# Designing a minibinder for a Toprim domain protein

The target is a Toprim domain-containing protein from Candidatus Pacearchaeota, possibly just one domain of it. The site is mostly helical and mixes hydrophobic side chains with many acidic ones.

Target sequence: MNEKLLKEMDNAKGYLIIVEGKKDKWALEQLGFRNIFVIHETGKSLGEKIEQIQQICSKKDKACILTDFDKKGKQMYLLLKSKLNESGVRMYNTLRNSLLKERISHIEGLYKYMEKQEEKNETRRNNS

Starting 88-residue binder: QEHEDEEGREELERVLEEAIRRVRRLGGYSETRLQLAARRLMKKSGNPEEIEEAIERMAERSNPRMRRLYRLLLRIIREPERERKKRQ

Backbone model:
Amino acid sequence: MNEKLLKEMDNAKGYLIIVEGKKDKWALEQLGFRNIFVIHETGKSLGEKIEQIQQICSKKDKACILTDFDKKGKQMYLLLKSKLNESGVRMYNTLRNSLLKERISHIEGLYKYMEKQEEKNETRRNNS
Amino acid sequence: QEHEDEEGREELERVLEEAIRRVRRLGGYSETRLQLAARRLMKKSGNPEEIEEAIERMAERSNPRMRRLYRLLLRIIREPERERKKRQ
């Protein structure tokens, strides 16, 4: 298990986590994240969602954007980062950057990735 | 009725002890690893009461720092019932 990644995940649990969909939220909840905003909820414009995030973060919480790492998810990340910066919302980028290095493409698969990594560490590295 | 419970109990206690050791860090513990450990324990055992009893036994044998970790683990294992009801 990557100890640095674990520390960064634990640090992020104090922040507002922004994800694309409900499946992403489910994966993160299994890892102990509790403060999660889902972008793809029905009935609201992007501007309305930015206002909601700003209101949540007006208590001086930071935001951690965990959209997917495919082309669409990266475009969403840049858009959200720009809009939230304009609104004065502070960012925690460390976890997203570390997840890129792990070559994770979709946040909904993060729980299974971490579970597999934990199994790997339980098995001795010196063959069986 | 089941006499192989002794072997199963020993395995559960080993898994618990190893999991808690891995959760512990210099200056604290990893909440992410604690969550992963709780999930895996619930998957391995079909009997929640057996897990809880084992955690309590291990906590009793442990120093105060480790006892705290076992108590945190116990709270996570009990939370899924309440969270399931809240979610749906």
């Amino acid at each position: 298990m990557n100890e640095k990644l674990l520390k960064e995940m634990d640090n992020a649990k104090g922040y507002l986590i922004i994800v694309e969909g409900k499946k992403d939220k489910w994966a993160l909840e299994q890892l102990g994240f509790r403060n999660i905003f889902v972008i793809h909820e029905t009935g609201k414009s992007l501007g309305e969602k930015i206002e909601q995030i700003q209101q949540i973060c007006s208590k001086k919480d930071k935001a951690c954007i965990l959209t997917d790492f495919d082309k669409k998810g990266k475009q969403m990340y840049l858009l959200l980062k720009s809009k939230l910066n304009e609104s004065g919302v502070r960012m925690y980028n460390t976890l997203r950057n570390s997840l890129l290095k792990e070559r994770i493409s979709h946040i909904e698969g993060l729980y299974k990735y971490m579970e597999k990594q934990e199994e790997k560490n339980e098995t001795r590295r010196n063959n069986s | 009725q089941e006499h192989e419970d002794e072997e199963g109990r020993e395995e559960l206690e080993r898994v618990l002890e190893e999991a808690i050791r891995r959760v512990r860090r210099l200056g604290g513990y990893s909440e992410t690893r604690l969550q992963l450990a709780a999930r895996r324990l619930m998957k391995k055992s079909g009997n929640p009461e057996e897990i809880e009893e084992a955690i309590e036994r291990m906590a009793e044998r442990s120093n105060p720092r480790m006892r705290r970790l076992y108590r945190l683990l116990l709270r996570i294992i009990r939370e899924p019932e309440r969270e399931r009801k809240k979610r749906q």

All structures and binding outcomes here are computed, and none has been tested by experiment. Each design makes one change to the incumbent, the best binder so far, beginning with the starting sequence. Residues belong to the binder unless marked as the target's.

## 1. R33K

Problem: Does R33K make the binder bind better in the prediction?

Solution: No, predicted binding stays about the same. In helix 2, R33 forms salt bridges with target E3 and E118 and rests against target L6 and E118. Lysine keeps the target E3 and L6 contacts, which apparently suffice. The incumbent stays.

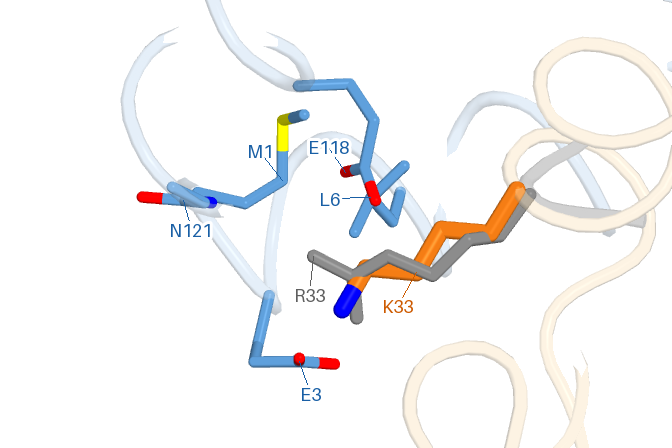
R33K near target E3, L6 and E118, with the old side chain gray, the new one orange and target residues blue. In every panel, a dashed line is a polar contact in that particular model; the text counts only contacts that most of the models share.

## 2. T32A

Problem: Does T32A bring stronger predicted binding than the incumbent's?

Solution: No, predicted binding weakens sharply. T32, early in helix 2, touches target L6 and hydrogen-bonds to target D10 and K13. Alanine lacks both its hydroxyl and its branch, and no reliable binding arrangement emerges. T32 stays.

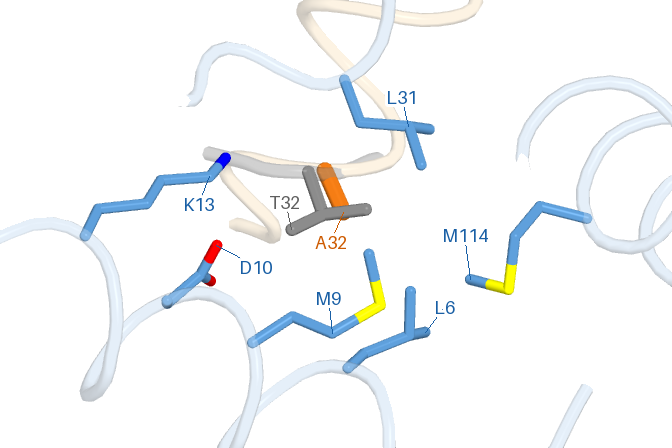
T32A near target L6, D10 and K13.

## 3. T32S

Problem: Is the T32S variant predicted to outperform the incumbent?

Solution: No, it underperforms by a wide margin, and its placement on the target is uncertain. Serine retains a hydroxyl, so threonine's methyl group probably matters, perhaps by filling space beside target L6. T32 stays.

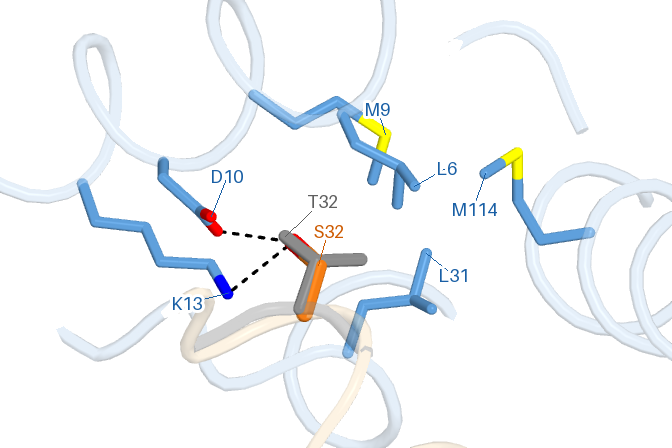
T32S near target L6, D10 and K13.

## 4. E13R

Problem: Does E13R improve modelled binding?

Solution: Yes, modelled binding goes up. Neither side chain at this helix 1 position holds a lasting target contact, but the binder repositions. L36 reaches target E118, N63 hydrogen-bonds to the backbone of target N121, and M66 meets target E122, while R22 loses its salt bridge to target E118. Added positive charge may suit the acidic site, though any effect is indirect. E13R joins the incumbent.

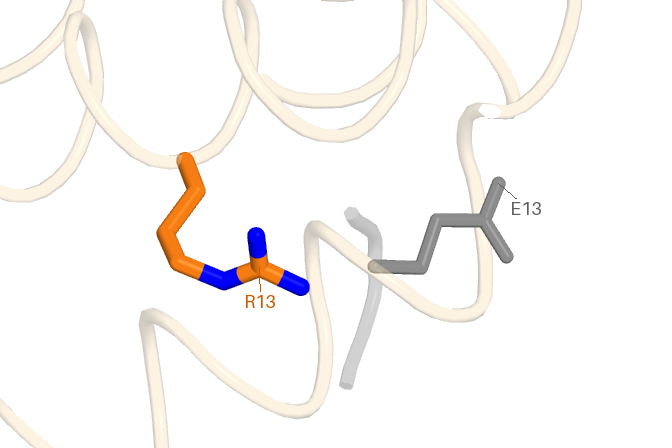
E13R, with the old binder laid onto the new pose and no target residue near enough to draw.

## 5. L36Q

Problem: Does L36Q lead to stronger computed binding?

Solution: No, computed binding is far weaker, with no dependable placement. L36, in helix 2, nestles among target L31, Y111, M114, E115 and E118. A polar amide probably suits this largely hydrophobic patch poorly. L36 stays.

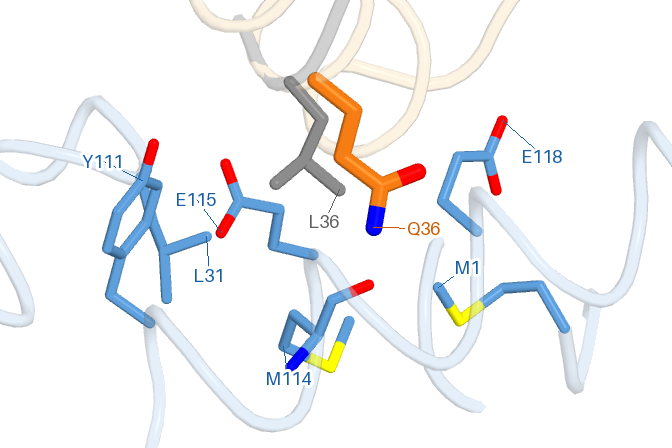
L36Q laid onto the earlier design's pose, near target L31, Y111 and M114.

## 6. S62H

Problem: Is S62H expected to outperform the incumbent?

Solution: No, it underperforms. S62, in the loop after helix 3, only grazes target E122. Histidine leans on that glutamate and hydrogen-bonds to it, but Y70 loses its own bond there and R33 loses its close fit with target E118. The new contact seems to displace useful ones. S62 stays.

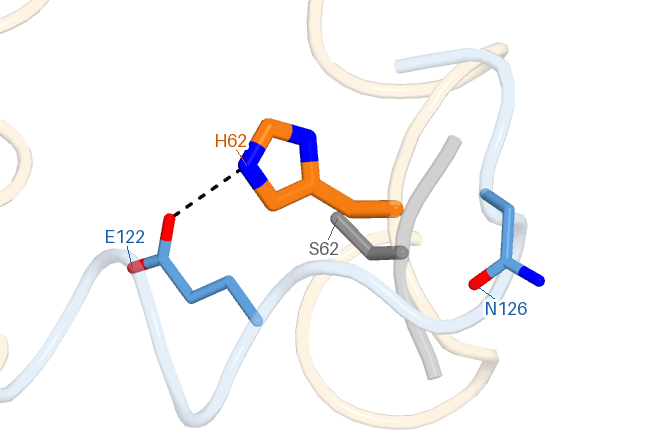
S62H near target E122 and N126.

## 7. Y70F

Problem: Does Y70F make predicted binding better?

Solution: No, predicted binding is about level. Y70, in helix 4, hydrogen-bonds to target E122, whereas phenylalanine simply lies against it. R40 also gains contact with target E115, and N63 bonds to the backbone of target R124. The hydroxyl appears dispensable. The incumbent stays.

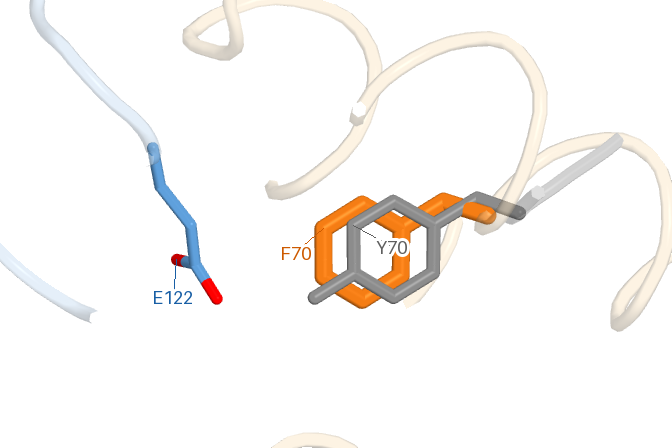
Y70F beside target E122.

## 8. T32V

Problem: Does T32V strengthen modelled binding?

Solution: No, modelled binding weakens, though less than with alanine or serine. Valine keeps the target L6 contact and the backbone bond to target D10, and it reaches target M9. The side-chain hydrogen bonds to target D10 and K13 vanish. Together, these variants suggest that the branched shape seats the binder and the hydroxyl adds grip. T32 stays.

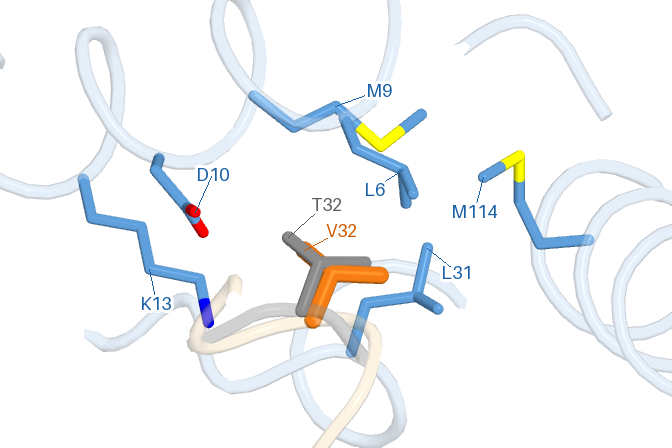
T32V near target L6, M9, D10 and K13.

## 9. A37R

Problem: Does the A37R variant outperform the incumbent in the model?

Solution: Yes, it outperforms. A37, in helix 2, has no regular target partner. Arginine stretches along target E118 and E122 and forms salt bridges with target E115 and E122. This seems to outweigh the salt bridges lost from R40 to target E122 and from K43 to target E115. A37R is carried forward.

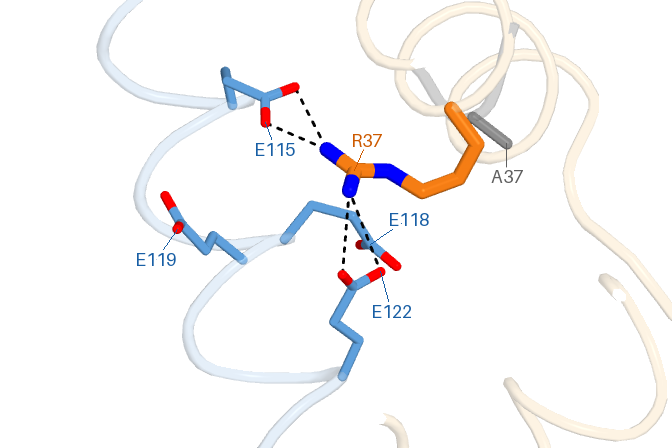
A37R near target E115, E118, E119 and E122.

## 10. R39Y

Problem: Does R39Y raise predicted binding?

Solution: No, the variant is predicted to bind worse. R39, in helix 2, hydrogen-bonds to target Q30 and lies against target Q30 and Y111. Tyrosine touches both and adds target W26, but drops the hydrogen bond. The extra surface contact apparently cannot replace that bond or the positive charge. R39 stays.

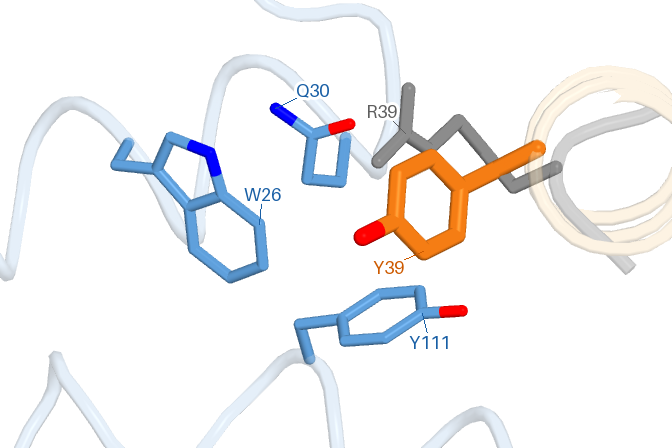
R39Y near target W26, Q30 and Y111.

## 11. R33Y

Problem: Does R33Y yield stronger computed binding?

Solution: No, computed binding falls steeply. Tyrosine still touches target L6 and E118 but forms no salt bridge, and R37 loses its link to target E115. Since lysine is tolerated, a positive charge reaching target E3 is probably what matters. R33 stays.

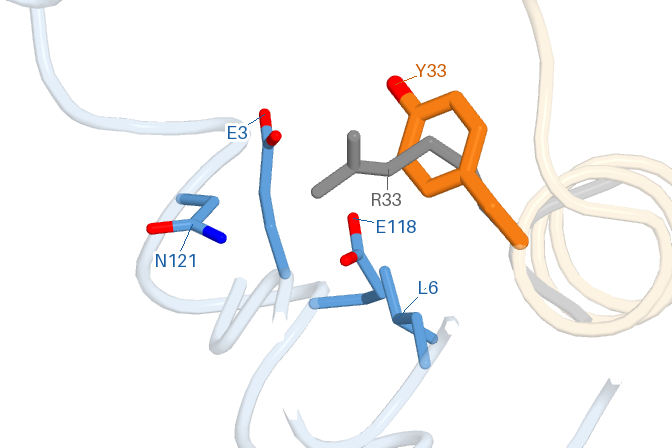
R33Y near target E3, L6 and E118.

## 12. L36I

Problem: Is L36I predicted to beat the incumbent?

Solution: No, it underperforms. Isoleucine keeps most of leucine's partners but misses target Y111, and K43 replaces R37 in a salt bridge with target E115. Alongside the glutamine result, this suggests that the patch selects for shape as well as hydrophobicity. L36 stays.

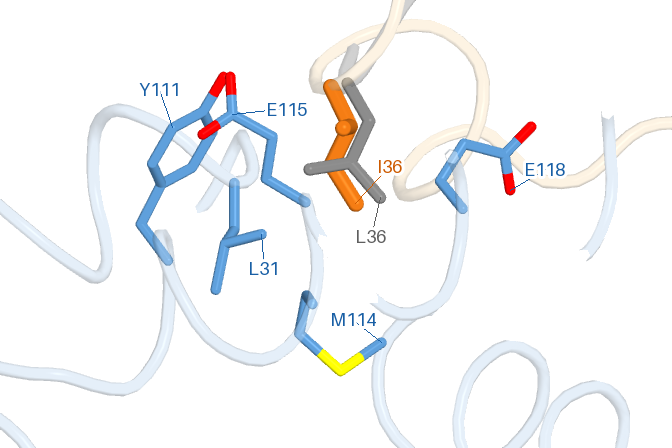
L36I near target L31, Y111 and M114.

## 13. Q1N

Problem: Does Q1N improve binding in the prediction?

Solution: No, predicted binding is much worse. Neither amide at the binder's N-terminus engages the target consistently. Elsewhere, R37 swaps target E115 for target E118, and R21 approaches the like-charged target R34. The contacts do not explain how so small a change does this. Q1 stays.

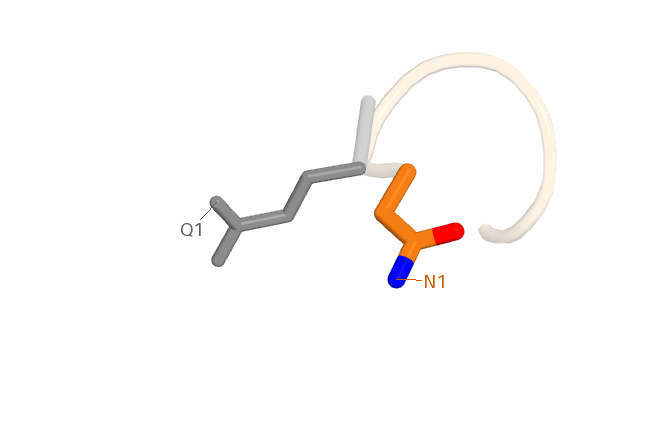
Q1N, with no target residue near enough to draw.

## 14. S62D

Problem: Does S62D give stronger modelled binding?

Solution: No, modelled binding weakens. Aspartate only brushes target R125, and the binder moves. N63 loses backbone bonds to target N121 and E122, while R37 leaves target E115 and nears the positive target R125. As histidine also loses ground, this loop may favor a small, neutral side chain. S62 stays.

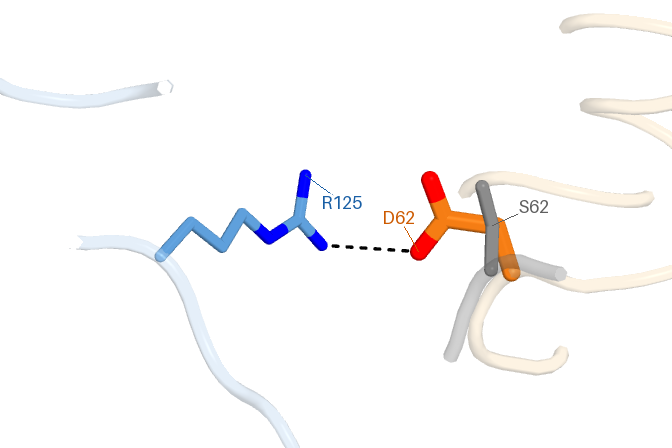
S62D near target R125, with the old binder laid onto the new pose.

## 15. E31D

Problem: Is the E31D variant expected to outperform the incumbent?

Solution: Yes, it outperforms. E31, at the start of helix 2, makes a backbone hydrogen bond with target D10. Aspartate keeps it and adds a salt bridge to target K13. The shorter side chain seems to place its charge well enough to offset sitting near the negative target D10. E31D joins the incumbent.

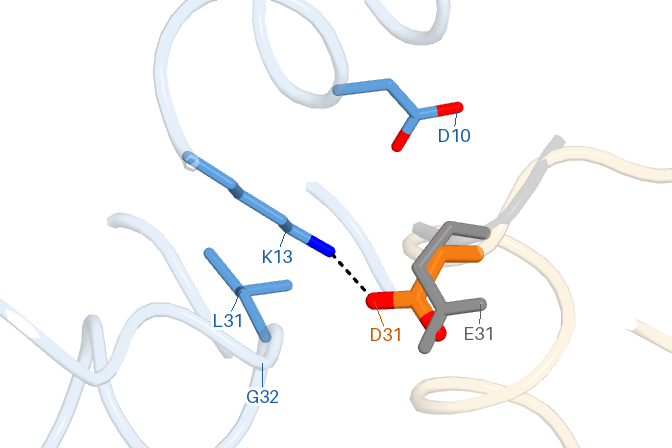
E31D near target D10 and K13.

## 16. Y70K

Problem: Does Y70K make computed binding better?

Solution: No, computed binding is far worse. Y70 lies against target E122 and hydrogen-bonds to it, but lysine finds no lasting partner despite its complementary charge. The binder shifts, and R37 and R40 lose their salt bridges to target E115. Given that phenylalanine is tolerated, the ring probably steadies this edge of the interface. Y70 stays.

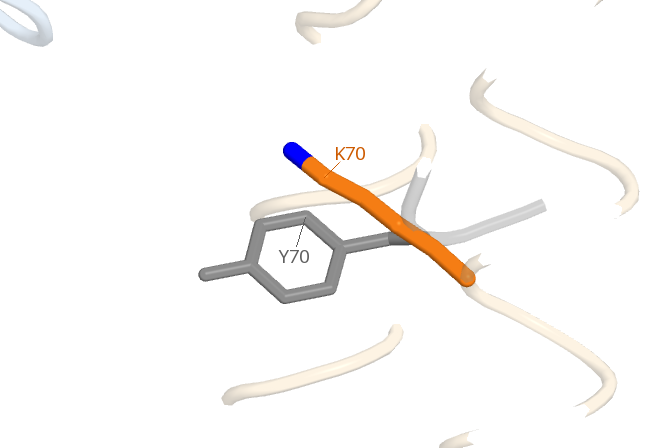
Y70K, with the old binder laid onto the new pose and no target residue near enough to draw.

## 17. E17S

Problem: Does E17S bring stronger predicted binding?

Solution: No, predicted binding roughly matches the incumbent's. Neither side chain at this helix 1 position maintains contact with the target, so removing a negative charge is evidently not always enough. The incumbent stays.

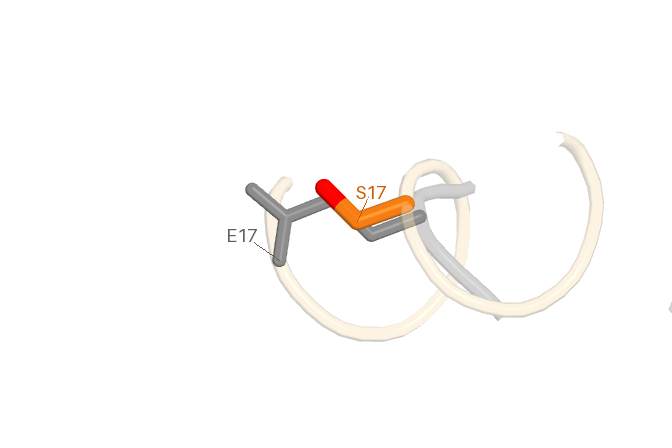
E17S, with no target residue near enough to draw.

## 18. G8R

Problem: Does G8R outperform the incumbent in the model?

Solution: No, they perform alike. Like the glycine it replaces in helix 1, arginine stays clear of the target, and its charge brings no evident benefit. The incumbent stays.

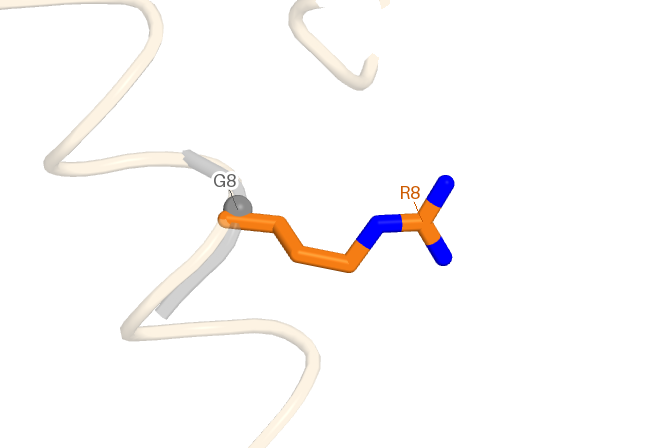
G8R, with no target residue near enough to draw.

## 19. N63D

Problem: Does N63D improve predicted binding?

Solution: No, predicted binding drops sharply. N63, in the loop before helix 4, hydrogen-bonds to the backbone of target N121 and E122. Aspartate gives up those bonds for a salt bridge with target R125, while R37 and R40 lose their bridges to target E115 and R65 its bridge to target E3. The missing amide donor and the added negative charge are both plausible causes. N63 stays.

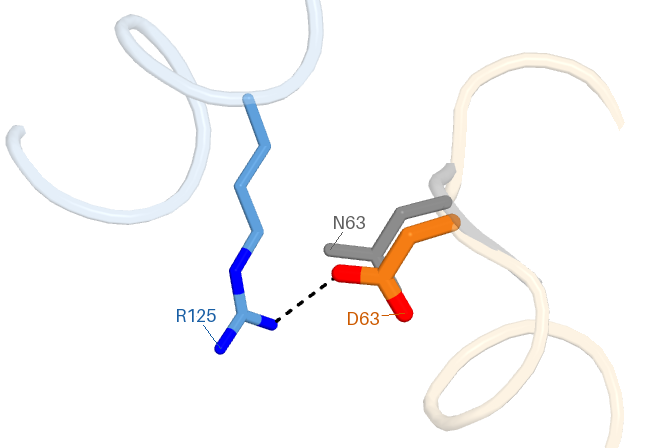
N63D near target R125, with the old binder laid onto the new pose.

## What this target wants

The best design carries E13R+A37R+E31D. It is predicted to bind far better than the starting binder, with a confidently modelled interface.

Final binder: QEHEDEEGREELRRVLEEAIRRVRRLGGYSDTRLQLRARRLMKKSGNPEEIEEAIERMAERSNPRMRRLYRLLLRIIREPERERKKRQ

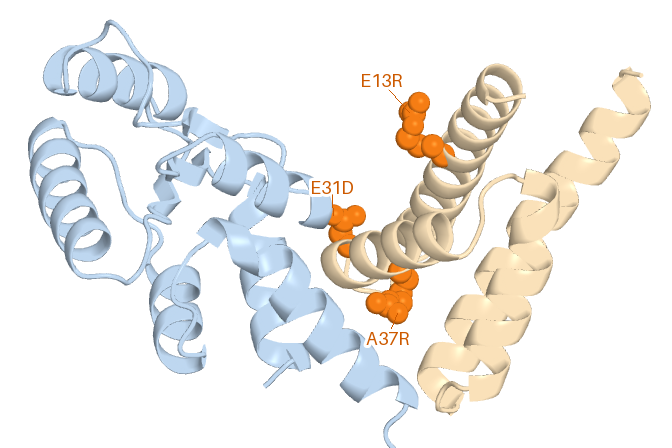
The final complex, with the target pale blue, the binder pale orange and side chains that differ from the start as orange spheres.

The predictions favor an interface carried by helix 2. Threonine at 32 supplies both a branch and a hydroxyl beside target L6, D10 and K13, and leucine at 36 fits against target L31, Y111 and M114. Around them, the preferred side chains are aspartate at 31 for target K13, arginine or lysine at 33 for target E3, arginine at 37 for target E115 and E122, and arginine at 39 for target Q30.

Near target N121 and E122, the predictions favor serine at 62, asparagine at 63 and an aromatic ring at 70. Arginine at 13 also helps, apparently indirectly.

They disfavor shrinking T32 or removing its hydroxyl, making L36 polar or branching it differently, and putting tyrosine at 33 or 39. Histidine at 62, aspartate at 62 or 63, lysine at 70 and, for unclear reasons, asparagine at 1 are also best avoided. Positive charge is no general remedy, and a new contact is worth little if established ones are lost with it.